# Side-chain changes in a minibinder against a Pasteurellaceae DUF4760 protein

The target was a DUF4760 domain-containing protein from Pasteurellaceae, or possibly one domain of it: MELLISNNSNEYYRKRRKAYMAMRDSGVNLTVLACALNDKNATAEQKRQNFIVLDVLNAIEFICVGIKEDLFDEAVYKRMSKSSVIKDWNTLKPYIMELRRINNNNNKLFCEFEWLATKWESE

The starting design was a 69-residue minibinder: MSKLERAKELFLSDNNEALFMVVVLVDAISSDKEKARRIWDRLIETGVVNLDDPEDKRANELFEELVKQ

Structure prediction before any mutation:
């Protein structure tokens, strides 16, 4: 847990989450956005938005993988982040499902995030 | 300069997410290389680390170097 929180990494993650929350609140259709990853005509704005979403997804998945392998303390992370992880999963699920579909139905993509979020929803 | 100090300098100069993950895994590498290997391989498998991305490829090269000691 201590390794996830430093002055530089806190600011890095805060900026990424702020950008994601602004995009989420603007009402972007996340399934359409994920489809744009395979679209050669994707706009520069769609490419920027996809970068923002993938940064957030990558950060959450890393923590989930670390929890599964006992690198990170699940109870501490749950105390800090349970509601936001569940909310992010329910918001980002359509994006993840489309991402999996366009990558040959690769159900491994962001599957540890799914595992942790669904576990916490049932507890 | 230790491998850890080198990795931290690269992260600060580049602010790259994959390099940050390598820095976080350094303690696992020194105490339990098999755990660090499992975590890194899973990050590739689940899409966090994309070896077709030049920055992620560079982070992977650093990880492999650090695991070898």

The site was largely helical. On the target, a hydrophobic patch of Phe62, Val65, Leu71 and Phe72 was bordered by Asn58 and the acidic Asp55, Glu61, Glu69 and Glu112. The target also presented Ser9, Tyr12 and Tyr13 near its N-terminus, and a loop spanning Lys108 to Phe110. The starting binder met this surface mainly through its second and third helices. All structures and binding effects described here were computed, and none was measured. Each mutant was made from the best design so far, termed the current lead, and compared with it.

(1) R38Q made predicted binding much weaker than that of the starting design. Arg38, in the binder's third helix, had formed a salt bridge with target Glu69, whereas the shorter, neutral glutamine hardly reached that residue. As this was the only change, the charge pair appeared to be an important anchor.

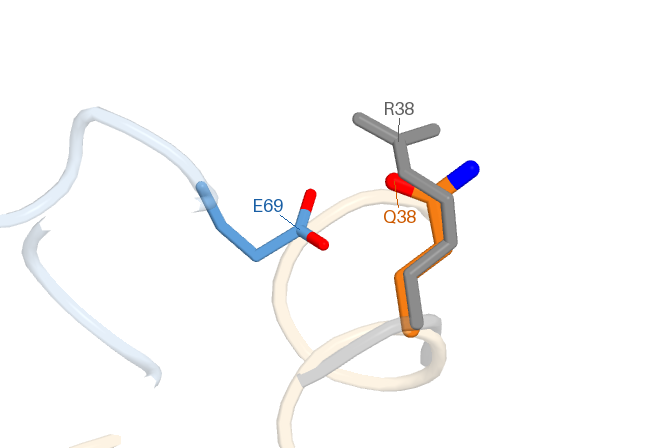
R38Q beside target Glu69, with the old side chain in gray, the new one in orange and the target in blue. In every panel, a dashed line is a polar contact in that particular model; the text goes by what most predictions agree on, which may be fewer bonds.

(2) With I39F+L43V+V48D, computed binding went down sharply. In the third helix, binder Ile39 and Leu43 had together covered target Phe62, Val65, Glu69 and Leu71, while Val48 in the following loop lay against target Asn58 and Glu61. The mutant could not be placed reliably on the target. A disturbed hydrophobic fit and a new carboxylate near Glu61 were both plausible causes.

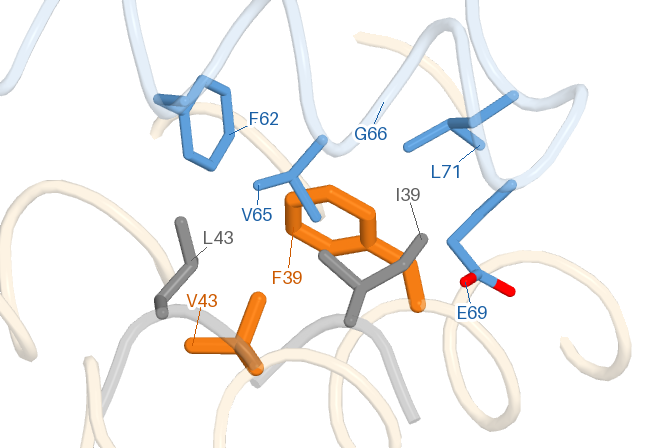
I39F and L43V with target Phe62, Val65, Glu69 and Leu71.

(3) Predicted binding was far weaker for R38Y+E45Y+V48S. The tyrosines replaced the binder's partners in two salt bridges, Arg38 with target Glu69 and Glu45 with target Lys108, and serine offered less nonpolar surface at position 48. No dependable binding geometry emerged. Judging from mutant 1, the loss of Arg38 might alone have sufficed.

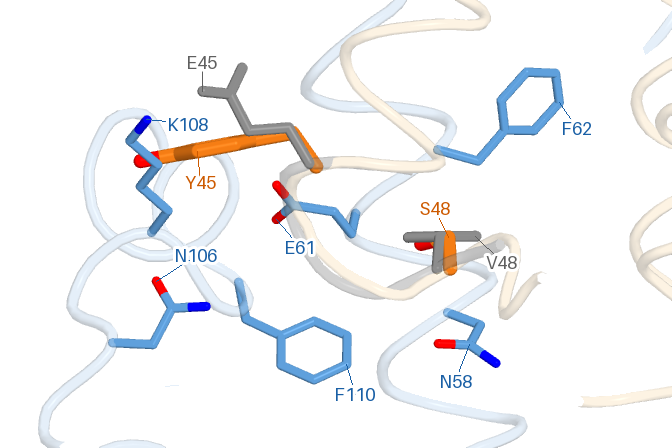
V48S and E45Y, laid onto the earlier design's pose, with target Asn58, Glu61, Lys108 and Phe110.

(4) The pair R38Q+T46D lowered computed binding greatly, and the starting design remained the current lead. Binder Thr46, in the third helix, had hydrogen-bonded to target Glu61 and, backbone to backbone, to Phe110. Aspartate still bonded to the Phe110 backbone but set a negative charge near target Glu61 and Glu112. Repulsion was likely, although its cost could not be separated from the renewed loss of the Arg38 salt bridge.

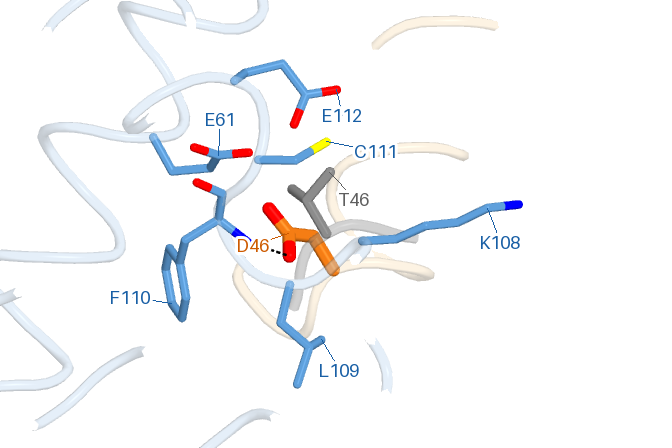
T46D among target Glu61, Lys108, Phe110 and Glu112.

(5) N15Q+E17I+F20I gave stronger predicted binding and became the current lead. In the second helix, binder Glu17 had sat close to the like-charged target Asp55; isoleucine instead made nonpolar contact with target Tyr12 and Ala59. Binder Ile20 touched target Ser9 and Tyr12, where phenylalanine had touched Ser9 and Tyr13, and Gln15 in the preceding loop gained a backbone hydrogen bond to Tyr12. Relief of repulsion was a reasonable explanation, but none of these changes was tested alone.

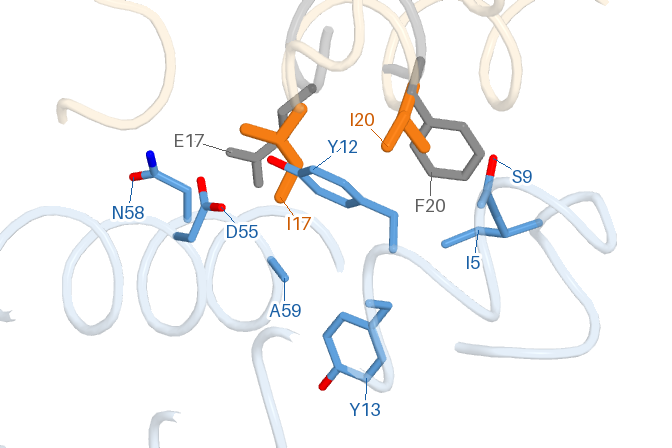
E17I and F20I with target Ser9, Tyr12, Tyr13, Asp55 and Ala59.

(6) Computed binding went down with M21Y. Binder Met21, in the second helix, had rested against target Phe62. Tyrosine kept that contact and added hydrogen bonds to the backbone of target Asn58 and Ala59, but the binder shifted and its Ile17 lost touch with Ala59. The rigid ring probably fitted less easily than flexible methionine, at a cost the new bonds did not repay.

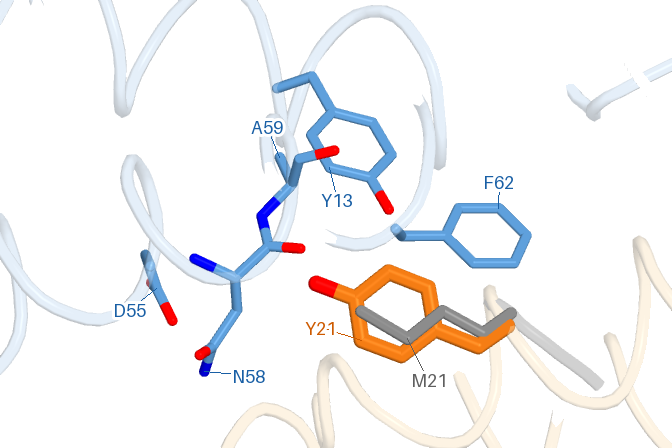
M21Y with target Asn58, Ala59 and Phe62.

(7) V48A raised computed binding and was carried forward. Like valine, alanine in this binder loop lay against target Asn58 and Glu61, but it also made a backbone hydrogen bond to Asn58. Removing the branched side chain may have let the main chain approach closely enough to form that bond.

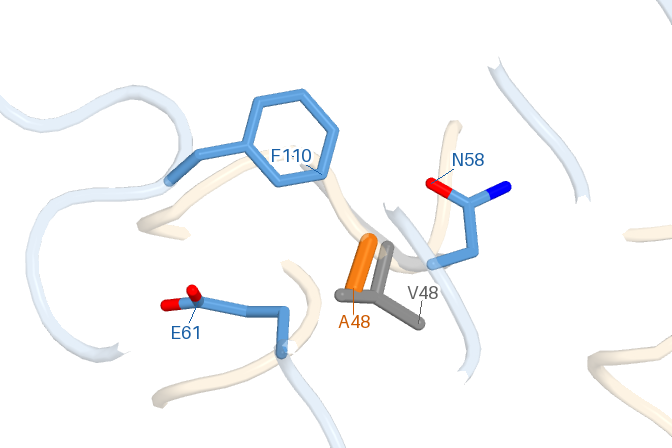
V48A with target Asn58, Glu61 and Phe110.

(8) For F11W+I20L+L43K, predicted binding was much weaker. In the current lead, Phe11 of the first helix contacted target Ser9 and Tyr12, Ile20 had no persistent partner, and Leu43 covered target Phe62 and Val65. The mutant's position on the target was uncertain. Burying a lysine against the hydrophobic patch would be costly, though the other changes may have contributed.

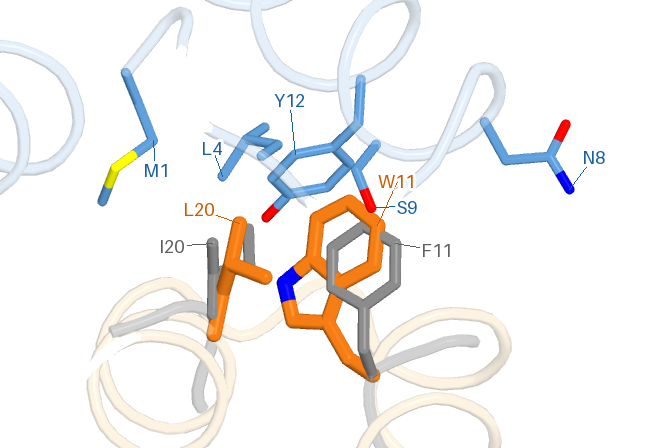
F11W and I20L, laid onto the earlier design's pose, with target Leu4, Asn8, Ser9 and Tyr12.

(9) S13K left predicted binding essentially unchanged and was not retained. Neither serine nor lysine at this first-helix position engaged the target consistently, which would explain the tolerance. Nearby, binder Phe11 gained contact with target Asn8, and binder Ile17 with target Tyr12 and Asp55, while binder Gln15 lost a backbone hydrogen bond to target Arg16.

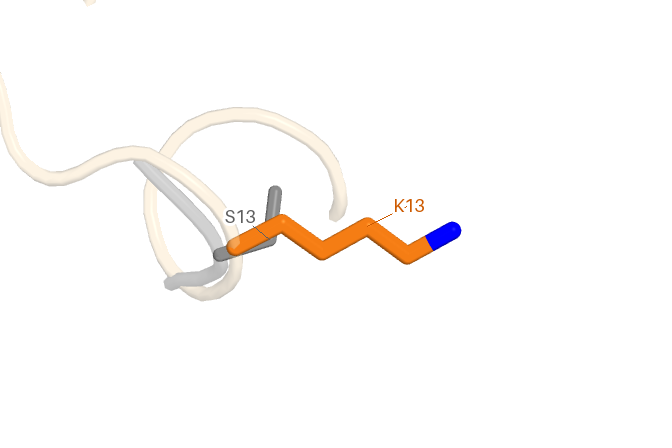
S13K, with no target residue near enough to be drawn.

(10) Computed binding went up with L19A+E34P, which became the current lead. Neither position 19 in the second helix nor position 34 in the third made lasting contact with the target, before or after. The rearrangements elsewhere matched those of mutant 9, which had brought no benefit, so the contacts did not explain the gain. An effect on the binder's own conformation was possible.

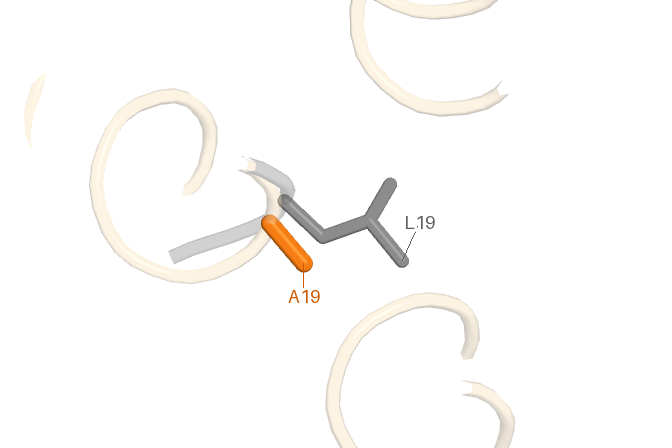
L19A, with no target residue within drawing distance.

(11) Q15A+A28L+L43W sent computed binding steeply down. Binder Trp43 stayed on target Phe62 and Val65 and hydrogen-bonded to the Phe62 backbone, but lacked leucine's contact with Glu61. Binder Ala15 bonded through its backbone to target Arg16 instead of Tyr12, and position 28 only grazed target Leu71 in either form. Binder Phe11 and Ile17 also lost contacts, suggesting that the bulky indole, the altered loop or both had unsettled the fit.

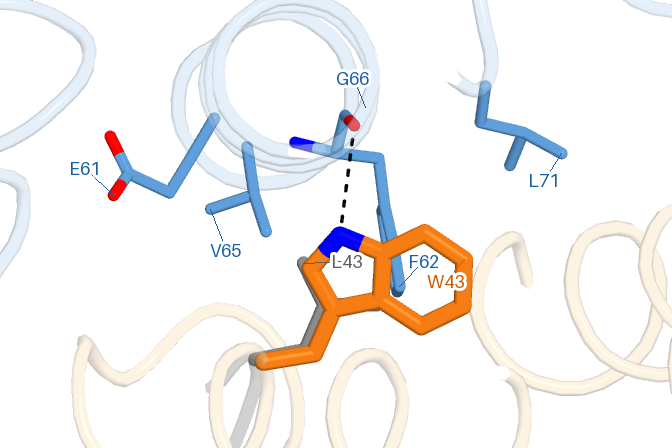
L43W with target Glu61, Phe62, Val65 and Leu71.

(12) The mutant Q15V+I17Y+E45W had weaker predicted binding. Binder Trp45 still lay against target Lys108 but could not form glutamate's salt bridge. Binder Tyr17 reached target Phe62 and gained a backbone hydrogen bond to Asp55, yet binder positions 11, 15 and 17 all parted from target Tyr12. Either the missing charge pair or the release of Tyr12 could have been responsible.

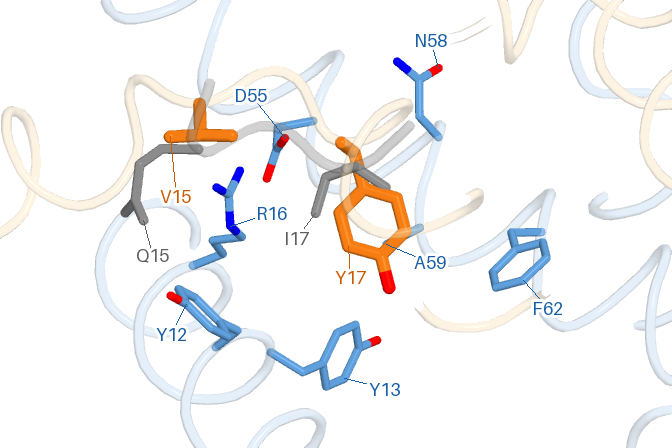
I17Y and Q15V with target Tyr12, Arg16, Asp55, Asn58 and Phe62.

(13) K8N+V24K weakened predicted binding. Binder position 8 had no regular target partner as either lysine or asparagine. Val24, in the second helix, had nestled among target Leu4, Phe62 and Phe72, of which lysine retained only Phe62. A charge in this nonpolar cluster seemed the likelier cause, although it was not tested separately.

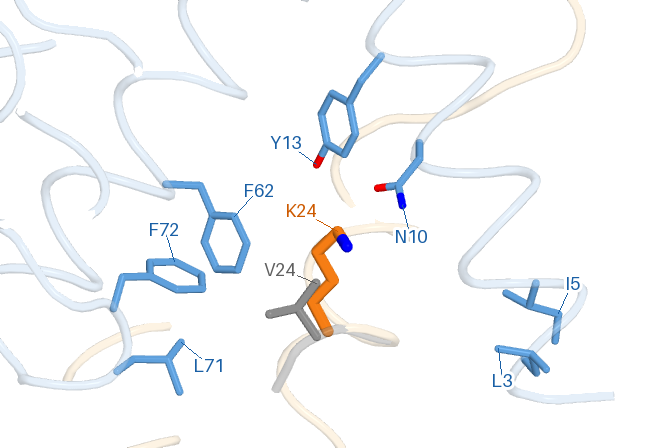
V24K with target Leu3, Ile5, Phe62, Leu71 and Phe72.

(14) A large fall in computed binding followed K35L+A48L. Binder Lys35, in the third helix, had lain against target Glu69, and Ala48 against target Asn58 and Glu61. No trustworthy model of the mutant complex was obtained. Crowding at position 48 would agree with the advantage of alanine over valine, but removing a positive charge beside Glu69 may also have mattered.

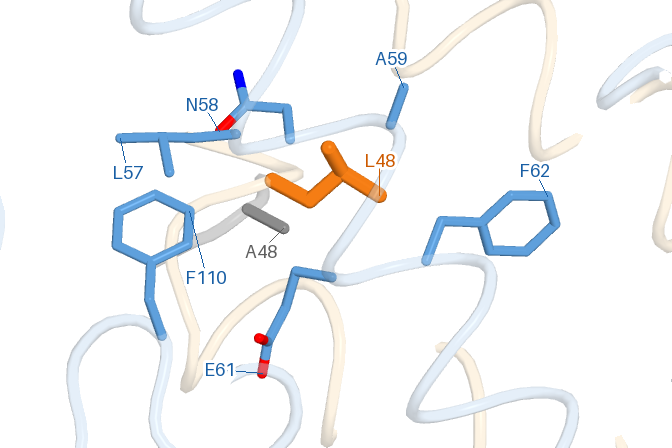
A48L, laid onto the earlier design's pose, with target Asn58, Glu61, Phe62 and Phe110.

(15) With K8Y+G47V+A48T, predicted binding was weaker. Binder Tyr8 reached target Met1, and Val47 in the binder loop settled against target Leu109. However, binder Thr48 lacked alanine's backbone hydrogen bond to target Asn58, and neighbouring Thr46 lost its hydrogen bond and packing with target Glu61. The two branched residues may have distorted a loop that fitted better with glycine and alanine.

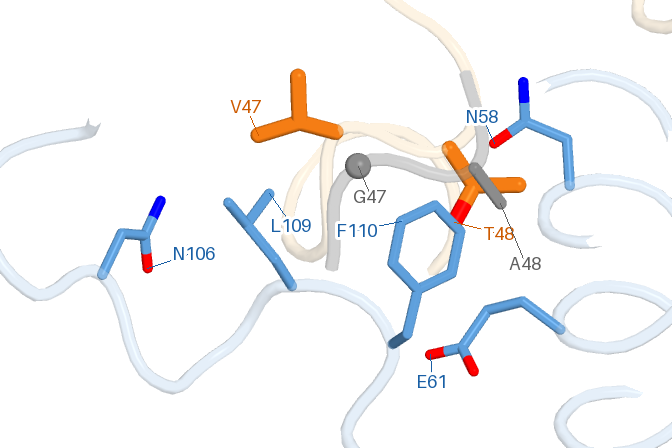
A48T and G47V with target Asn58, Glu61, Leu109 and Phe110.

(16) The charge reversal E45R brought computed binding down. Binder Arg45 remained against target Lys108, but the salt bridge was gone, and binder Arg42 now lay near the like-charged target Lys68. This single change suggested that position 45 contributed through its negative charge as well as its packing.

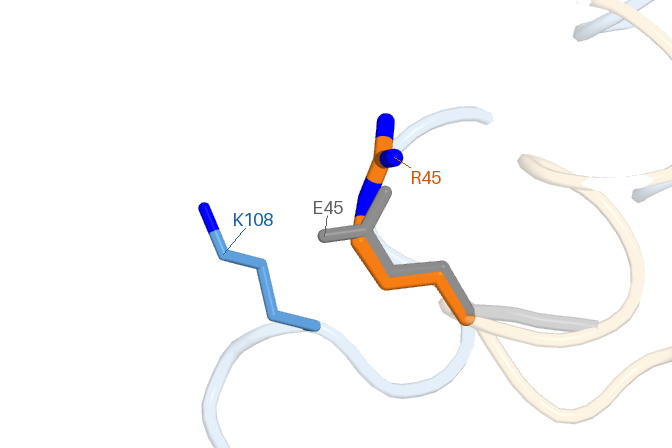
E45R beside target Lys108.

The best design overall was mutant 10, which carried N15Q+E17I+L19A+F20I+E34P+V48A and had far stronger predicted binding than the start, with a confidently modelled interface. Its sequence was: MSKLERAKELFLSDQNIAAIMVVVLVDAISSDKPKARRIWDRLIETGAVNLDDPEDKRANELFEELVKQ

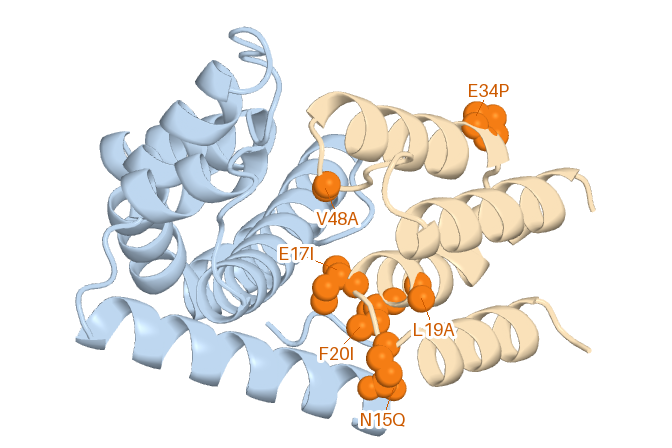
The final complex, with the target in pale blue, the binder in pale orange and the side chains that differ from the start as orange spheres.

Taken together, the predictions favored a nonpolar centre edged by complementary charges. Binder Met21, Val24, Leu25, Ile39 and Leu43 covered the patch around target Phe62 and Val65 with hydrophobic side chains of moderate size. At the rim, binder Arg38 paired with target Glu69 and binder Glu45 with target Lys108, both supported by single changes. The bridge from binder Arg42 to target Glu112 was present but untested.

Around target Tyr12 and Asp55, the favored binder surface was uncharged, comprising Phe11 and the jointly introduced Gln15, Ile17 and Ile20. Against target Asn58 and Glu61, the predictions favored a hydrogen-bonding Thr46 followed by compact Gly47 and Ala48. They argued against breaking the tested salt bridges or placing tyrosine at binder position 21. Less certainly, because the changes came in combination, they also argued against lysine at 24 or 43, large rings at 39 or 43, acidic residues at 17, 46 or 48, and added bulk at 47 and 48.